The target is a response regulator from Burkholderiaceae, possibly a single domain of the full protein. Its binding site spans two helices and the adjoining loops, where mostly nonpolar side chains lie alongside a few polar and charged ones.

Target sequence: MDTSEVVTIVDDDEAVRIATANLVRSLGWNVRTFASAEEFLESGHVEDTSCLISDVRMPGMSGVALHARLRSQGNAPPTIFITAFPTADLHAEVIENGALVLLEKPVAADDVVRWLSLALKEPPPQGNL

Starting design, a 63-residue minibinder: MTAEEERLIHAIILFQDEIKFVKRYLKKAKGKSDKDVARHERTIKEDEELLEQVKRELREAQQ

The predicted pose of the binder on its target:
Amino acid sequence: MDTSEVVTIVDDDEAVRIATANLVRSLGWNVRTFASAEEFLESGHVEDTSCLISDVRMPGMSGVALHARLRSQGNAPPTIFITAFPTADLHAEVIENGALVLLEKPVAADDVVRWLSLALKEPPPQGNL
Amino acid sequence: MTAEEERLIHAIILFQDEIKFVKRYLKKAKGKSDKDVARHERTIKEDEELLEQVKRELREAQQ
Repeated sequence: MDTSEVVTIVDDDEAVRIATANLVRSLGWNVRTFASAEEFLESGHVEDTSCLISDVRMPGMSGVALHARLRSQGNAPPTIFITAFPTADLHAEVIENGALVLLEKPVAADDVVRWLSLALKEPPPQGNL
Repeated sequence: MTAEEERLIHAIILFQDEIKFVKRYLKKAKGKSDKDVARHERTIKEDEELLEQVKRELREAQQ
């Protein structure tokens, strides 16, 4: 069965964006990349995103703020955060707010693949509210 | 070490790890289609080129 799953990557670091997209594409999933949260929000591709990989800290809107905005609209996809500055408080915050995981930069390909596989195995729960 | 140098070092590590992963994945992939093999080989080649570019950028930032 051909996949329609799209992984969206939001990170202002070009190297991270390119490498992560190359990895995801090599595994056969579709990928889109954006250099900022604002670019993603304005793209018209929020609702066709099956999994979001987002940096936490970006110029302008942060990844945490992006995720919170998507949650308030009822359309936050499964979300994997990455950061160069992990702390227990940040980890607790992102998990409490519904993200799947917070990974430390530089991310290991094995970790990205594992969490993507978990995120994409099931459709998101339907909202009944 | 500057923030730019740290970012470039992390990118080098990221590409190196990804190249290693895709090579391992390709090696394990008995029965993969020619399309799948070509996709993995392209990824490796692109990542190797980008890795060399980032190494050059790091050297320039350290001057």

Every structure here is a computational estimate, as is every gain, loss or lack of change in affinity; none is measured.

In the starting design, binder helix 1 lays L14, F15, E18 and F21 across a target surface that includes A15, V16, A19, L23 and V113. Binder H10 and I13 meet target P106, while binder R7 and R24 form salt bridges with target D13 and D110, respectively. Helix 2 lies against target N22 and S26. Each mutant is made from the running best, initially this design, and compared with it. All edits are to the binder.

## Mutant 1: H10L

H10L, in helix 1, sharply decreases predicted affinity and is not kept. Histidine rests against target P106, whereas the leucine mutant cannot be placed reliably, so its contacts are unknown. This loop may call for a polar side chain or for a shape that leucine lacks.

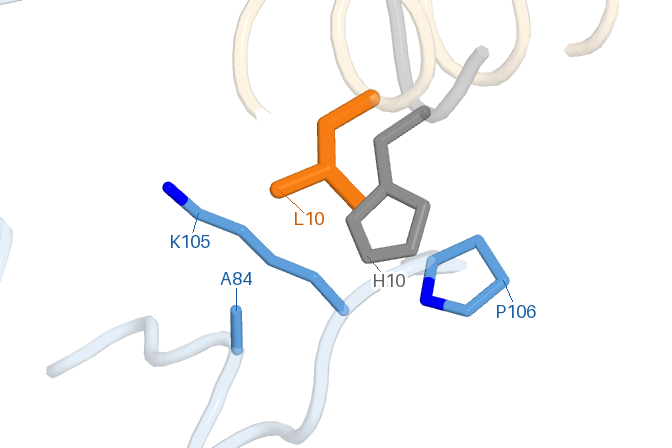
H10L beside target A84, K105 and P106, with the old side chain in gray, the new one in orange and target residues in blue. The close-ups each come from a single predicted structure, whose polar contacts are dashed; only those that persist from model to model count as bonds in the text.

## Mutant 2: E18V

With E18V, in helix 1, predicted affinity increases greatly, and the mutant becomes the running best. Glutamate lies against target A19 and L23 and hydrogen-bonds to the L23 backbone; valine keeps only the packing against L23. Elsewhere, binder H10 and Y25 gain contact with target K105 and Q126, respectively, and binder T43 loses target S26. The benefit probably comes from removing a negative charge from a nonpolar patch, where shedding its water is costly.

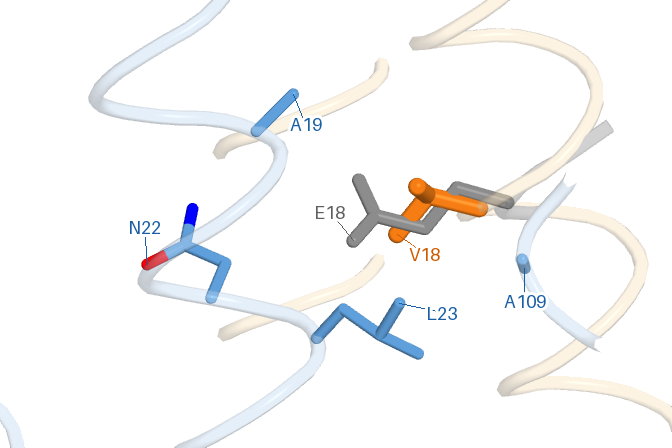
E18V with target A19, N22, L23 and A109.

## Mutant 3: H10R

H10R is expected to help and is carried forward with E18V. Histidine at this stage touches target K105 and P106; arginine retains both and extends to target A84, although binder L14 loses target V107. A long, flexible side chain plausibly bridges the two target loops while leaving its charged tip hydrated.

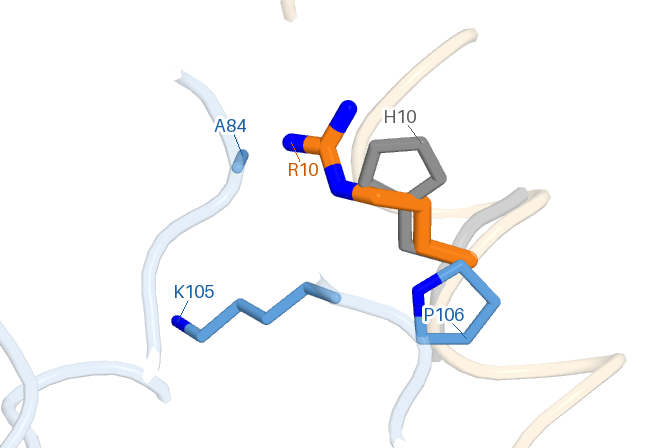
H10R with target A84, K105 and P106.

## Mutant 4: K28S

Predicted affinity is essentially unchanged by K28S, late in helix 1, so lysine stays. Lysine lies against L129, the target's last residue, while the shorter serine only grazes target N128. Binder L50 also loses contact with target I18. Neither lost contact appears to contribute much.

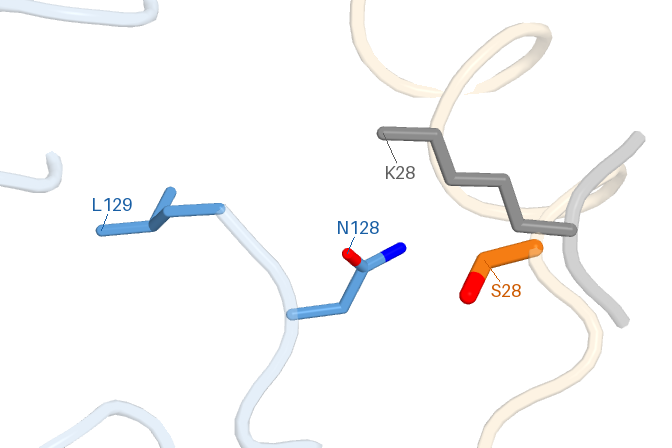
K28S near target N128 and L129.

## Mutant 5: Q53K

Q53K, in helix 2, is expected to be neutral and is not adopted. Neither glutamine nor lysine makes a lasting contact with the target, which is consistent with the added charge having little effect.

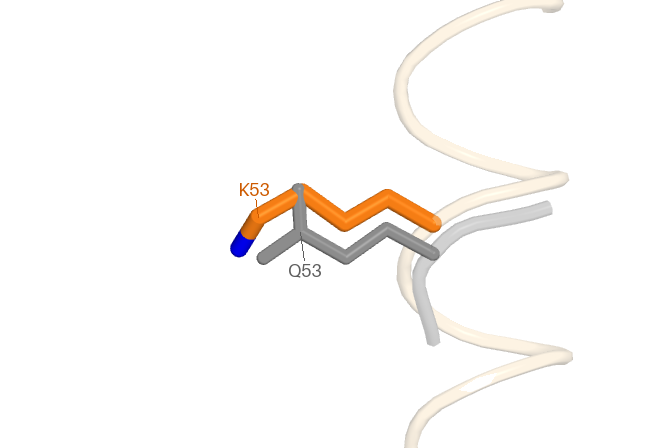
Q53K, with no target residue near enough to be drawn.

## Mutant 6: Y25L

Y25L, in helix 1, increases predicted affinity and joins the running best. Tyrosine contacts target L27, N128 and L129 and hydrogen-bonds to the backbone of target G127. Leucine instead sits against target S26 and L129, and binder H40 loses its hydrogen bond to the S26 backbone. A compact aliphatic side chain may fit better between the target's helix and tail, but the contacts alone do not explain the gain.

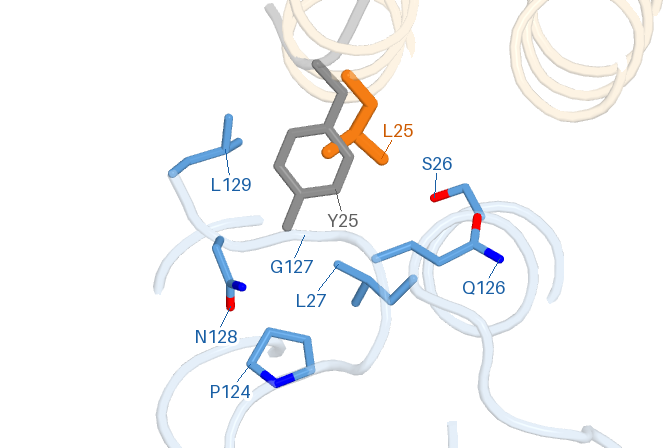
Y25L among target S26, L27, P124 and Q126 through L129.

## Mutant 7: E46T

E46T, in helix 2, leaves predicted affinity about level, and the running best stands. Glutamate brushes target I18 and N22, and threonine brushes only N22. With so little contact either way, the position seems peripheral.

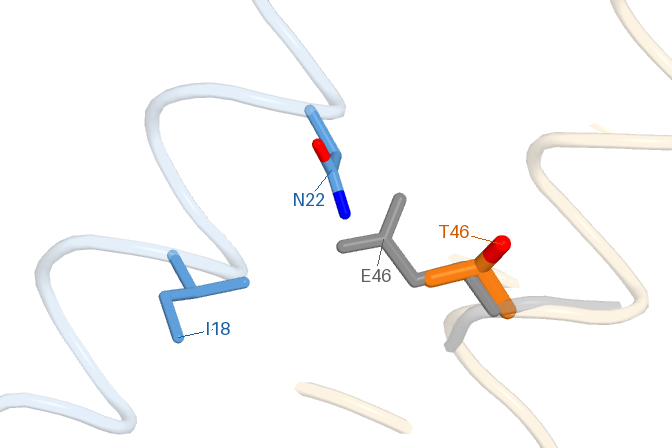
E46T beside target I18 and N22.

## Mutant 8: V18N

V18N is expected neither to help nor to hurt, and valine is retained. Asparagine preserves the packing against target L23 and adds a hydrogen bond to the backbone of target A19, while binder D47 loses its packing against target N22. Tolerance of a neutral polar residue suggests that glutamate's drawback here is its charge more than its polarity.

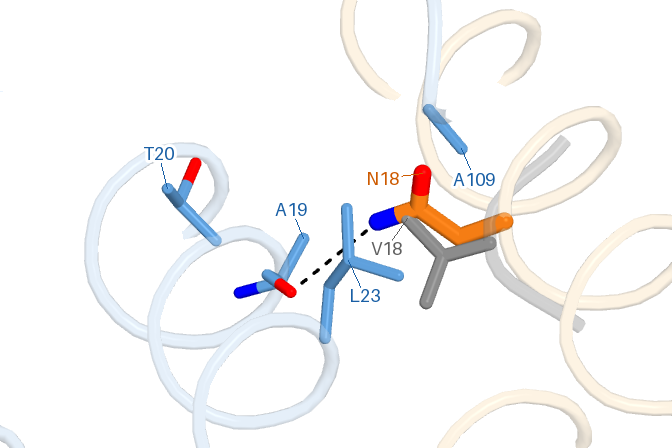
V18N with target A19, T20, L23 and A109.

## Mutant 9: F15R

Predicted affinity decreases steeply with F15R, in helix 1, and the edit is dropped. Phenylalanine covers target A15 and A19. Arginine still reaches A19 but trades the packing against A15 for a hydrogen bond to its backbone, and binder L14 regains target V107. The small alanines offer a shallow nonpolar surface that probably suits a flat ring far better than a charged chain.

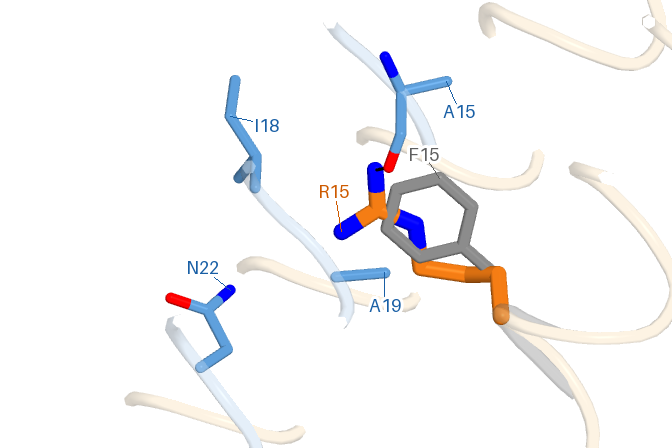
F15R with target A15, I18, A19 and N22.

## Mutant 10: D36K

The charge reversal D36K has little effect on predicted affinity and is not carried forward. Aspartate hardly reaches target Q126, whereas lysine lies against it and forms a hydrogen bond. Binder R39 loses its own hydrogen bond to Q126, so one interaction may simply replace another.

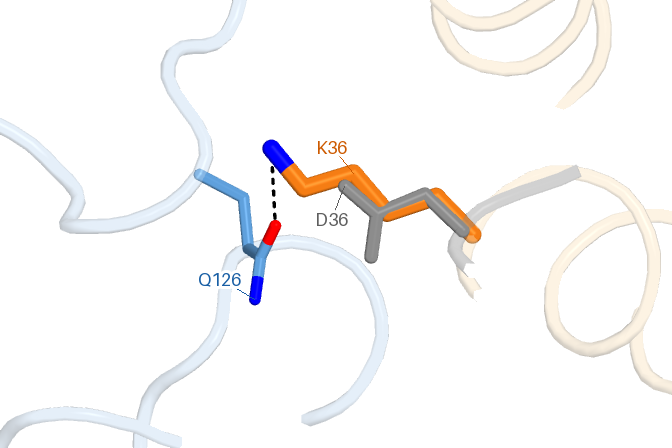
D36K next to target Q126.

## Mutant 11: I13W

With I13W, in helix 1, predicted affinity holds steady, so isoleucine remains. Both side chains rest on target P106. The much larger indole finds no further partner, which may be why its bulk adds nothing.

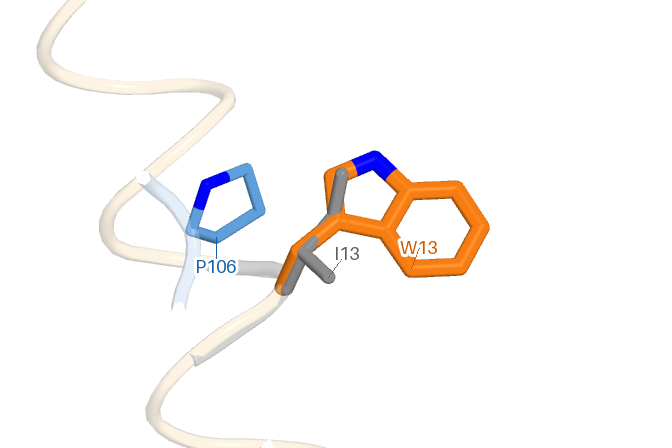
I13W beside target P106.

## Mutant 12: F15H

F15H is expected to hurt, and phenylalanine stays. Like arginine, histidine keeps contact with target A19 and hydrogen-bonds to the backbone of target A15, but gives up phenylalanine's packing there. Binder V18 gains contact with A19. The smaller, more polar ring apparently covers the alanines less well, and the new contacts do not compensate.

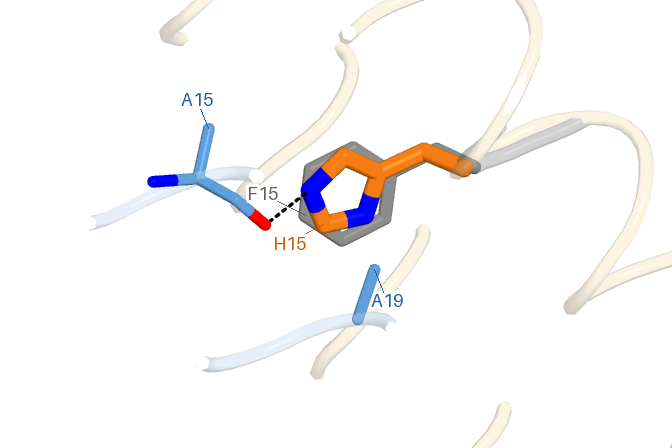
F15H with target A15 and A19.

## Mutant 13: K28I

K28I makes no appreciable difference to predicted affinity and is set aside. Lysine's packing against target L129 gives way to glancing contact with target G127 and N128. Together with K28S, this suggests that the position is fairly indifferent to charge and hydrophobicity.

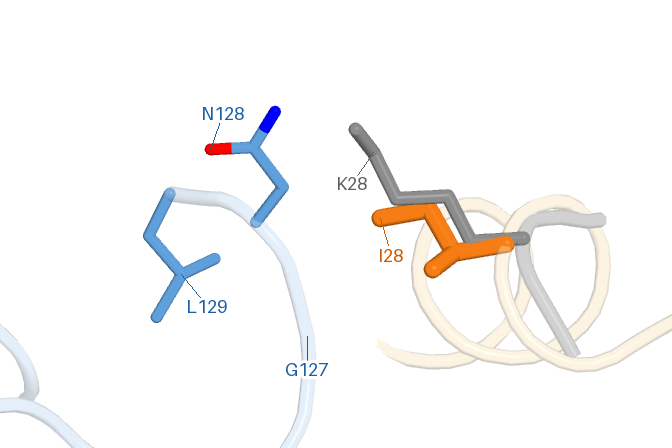
K28I near target G127, N128 and L129.

## Mutant 14: R10W

R10W causes a large decrease in predicted affinity, so arginine is retained. Tryptophan touches target A84, K105 and P106 just as arginine does, and binder F21 loses target L129. These contacts hardly account for so large an effect. Since leucine also fares badly while histidine and arginine do better, the position may need a polar or positively charged group.

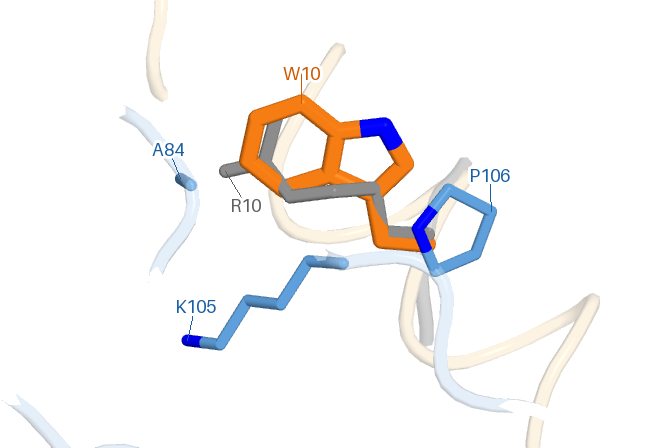
R10W with target A84, K105 and P106.

## Mutant 15: F15Y

Predicted affinity stays about the same with F15Y, which is not adopted. Tyrosine preserves phenylalanine's packing against target A15 and A19 and adds a hydrogen bond to the A15 backbone. Arginine and histidine form that bond too, so coverage of both alanines is the likelier reason that tyrosine is tolerated.

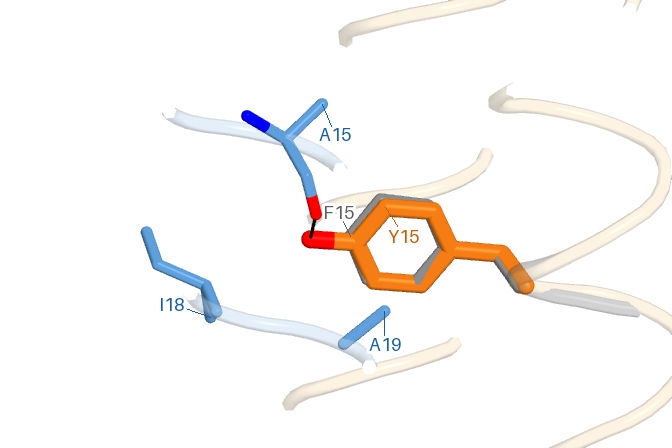
F15Y with target A15, I18 and A19.

## Mutant 16: I13T

I13T is expected to have little effect, and the running best is unchanged. Threonine meets target P106, as do isoleucine and tryptophan. This contact seems to accept a wide range of size and polarity.

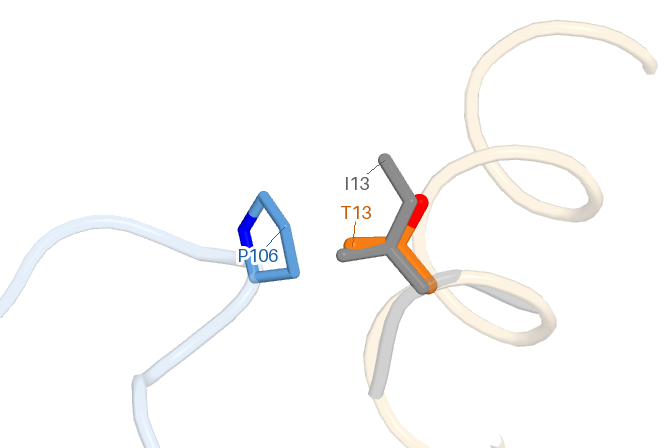
I13T beside target P106.

## Mutant 17: V18Y

V18Y leaves predicted affinity much as it is, so valine stays. Beyond valine's contact with target L23, tyrosine reaches target A19 and A109 and hydrogen-bonds to the backbone of target V107. Binder L14 gains target P106, and binder E46 hydrogen-bonds to target N22, against which binder D47 no longer packs. The extra contacts bring no net benefit, supporting the inference that the absence of glutamate's charge is what matters here.

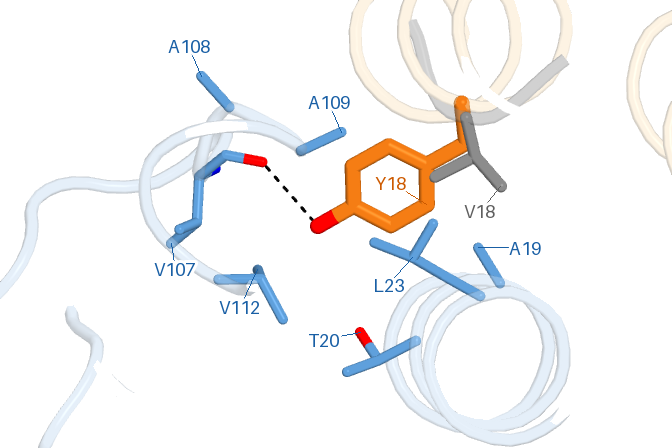
V18Y among target A19, T20, L23, V107, A108, A109 and V112.

## The resulting design

The overall best is mutant 6, which carries H10R, E18V and Y25L. Its predicted affinity is far higher than that of the starting design, and its interface is modelled with confidence.

Final sequence: MTAEEERLIRAIILFQDVIKFVKRLLKKAKGKSDKDVARHERTIKEDEELLEQVKRELREAQQ

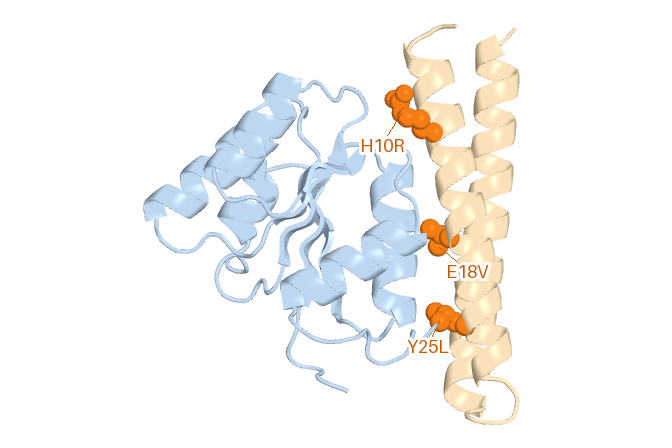
The whole final complex, with the target in pale blue, the binder in pale orange and the side chains that differ from the start as orange spheres.

## What the predictions favor

The predictions favor a binder helix with an uncharged, largely nonpolar center flanked by polar contacts. Binder L14, F15, V18 and F21 cover the target surface around A15, V16, A19, L23 and V113. Binder R7 and R24 pair with target D13 and D110, and binder D17 hydrogen-bonds to the backbone of target A109. From helix 2, R39, H40, T43 and D47 line the target's N22 to S26 edge. Of these binder positions, only 15 and 18 are varied, so the roles of the rest come from the modelled structure alone.

Position 10 does best with arginine against target A84, K105 and P106. Position 15 favors phenylalanine or tyrosine over the target's alanines. Position 18 accepts valine, asparagine or tyrosine, all uncharged, beside target L23, and position 25 prefers leucine to tyrosine near the target's tail. Positions 13, 28, 36, 46 and 53 tolerate the substitutions tried.

The predictions disfavor leucine or tryptophan at position 10, arginine or histidine at 15, and glutamate at 18. They also give no reward for an added hydrogen bond as such, and favor keeping nonpolar packing over the target's alanines intact.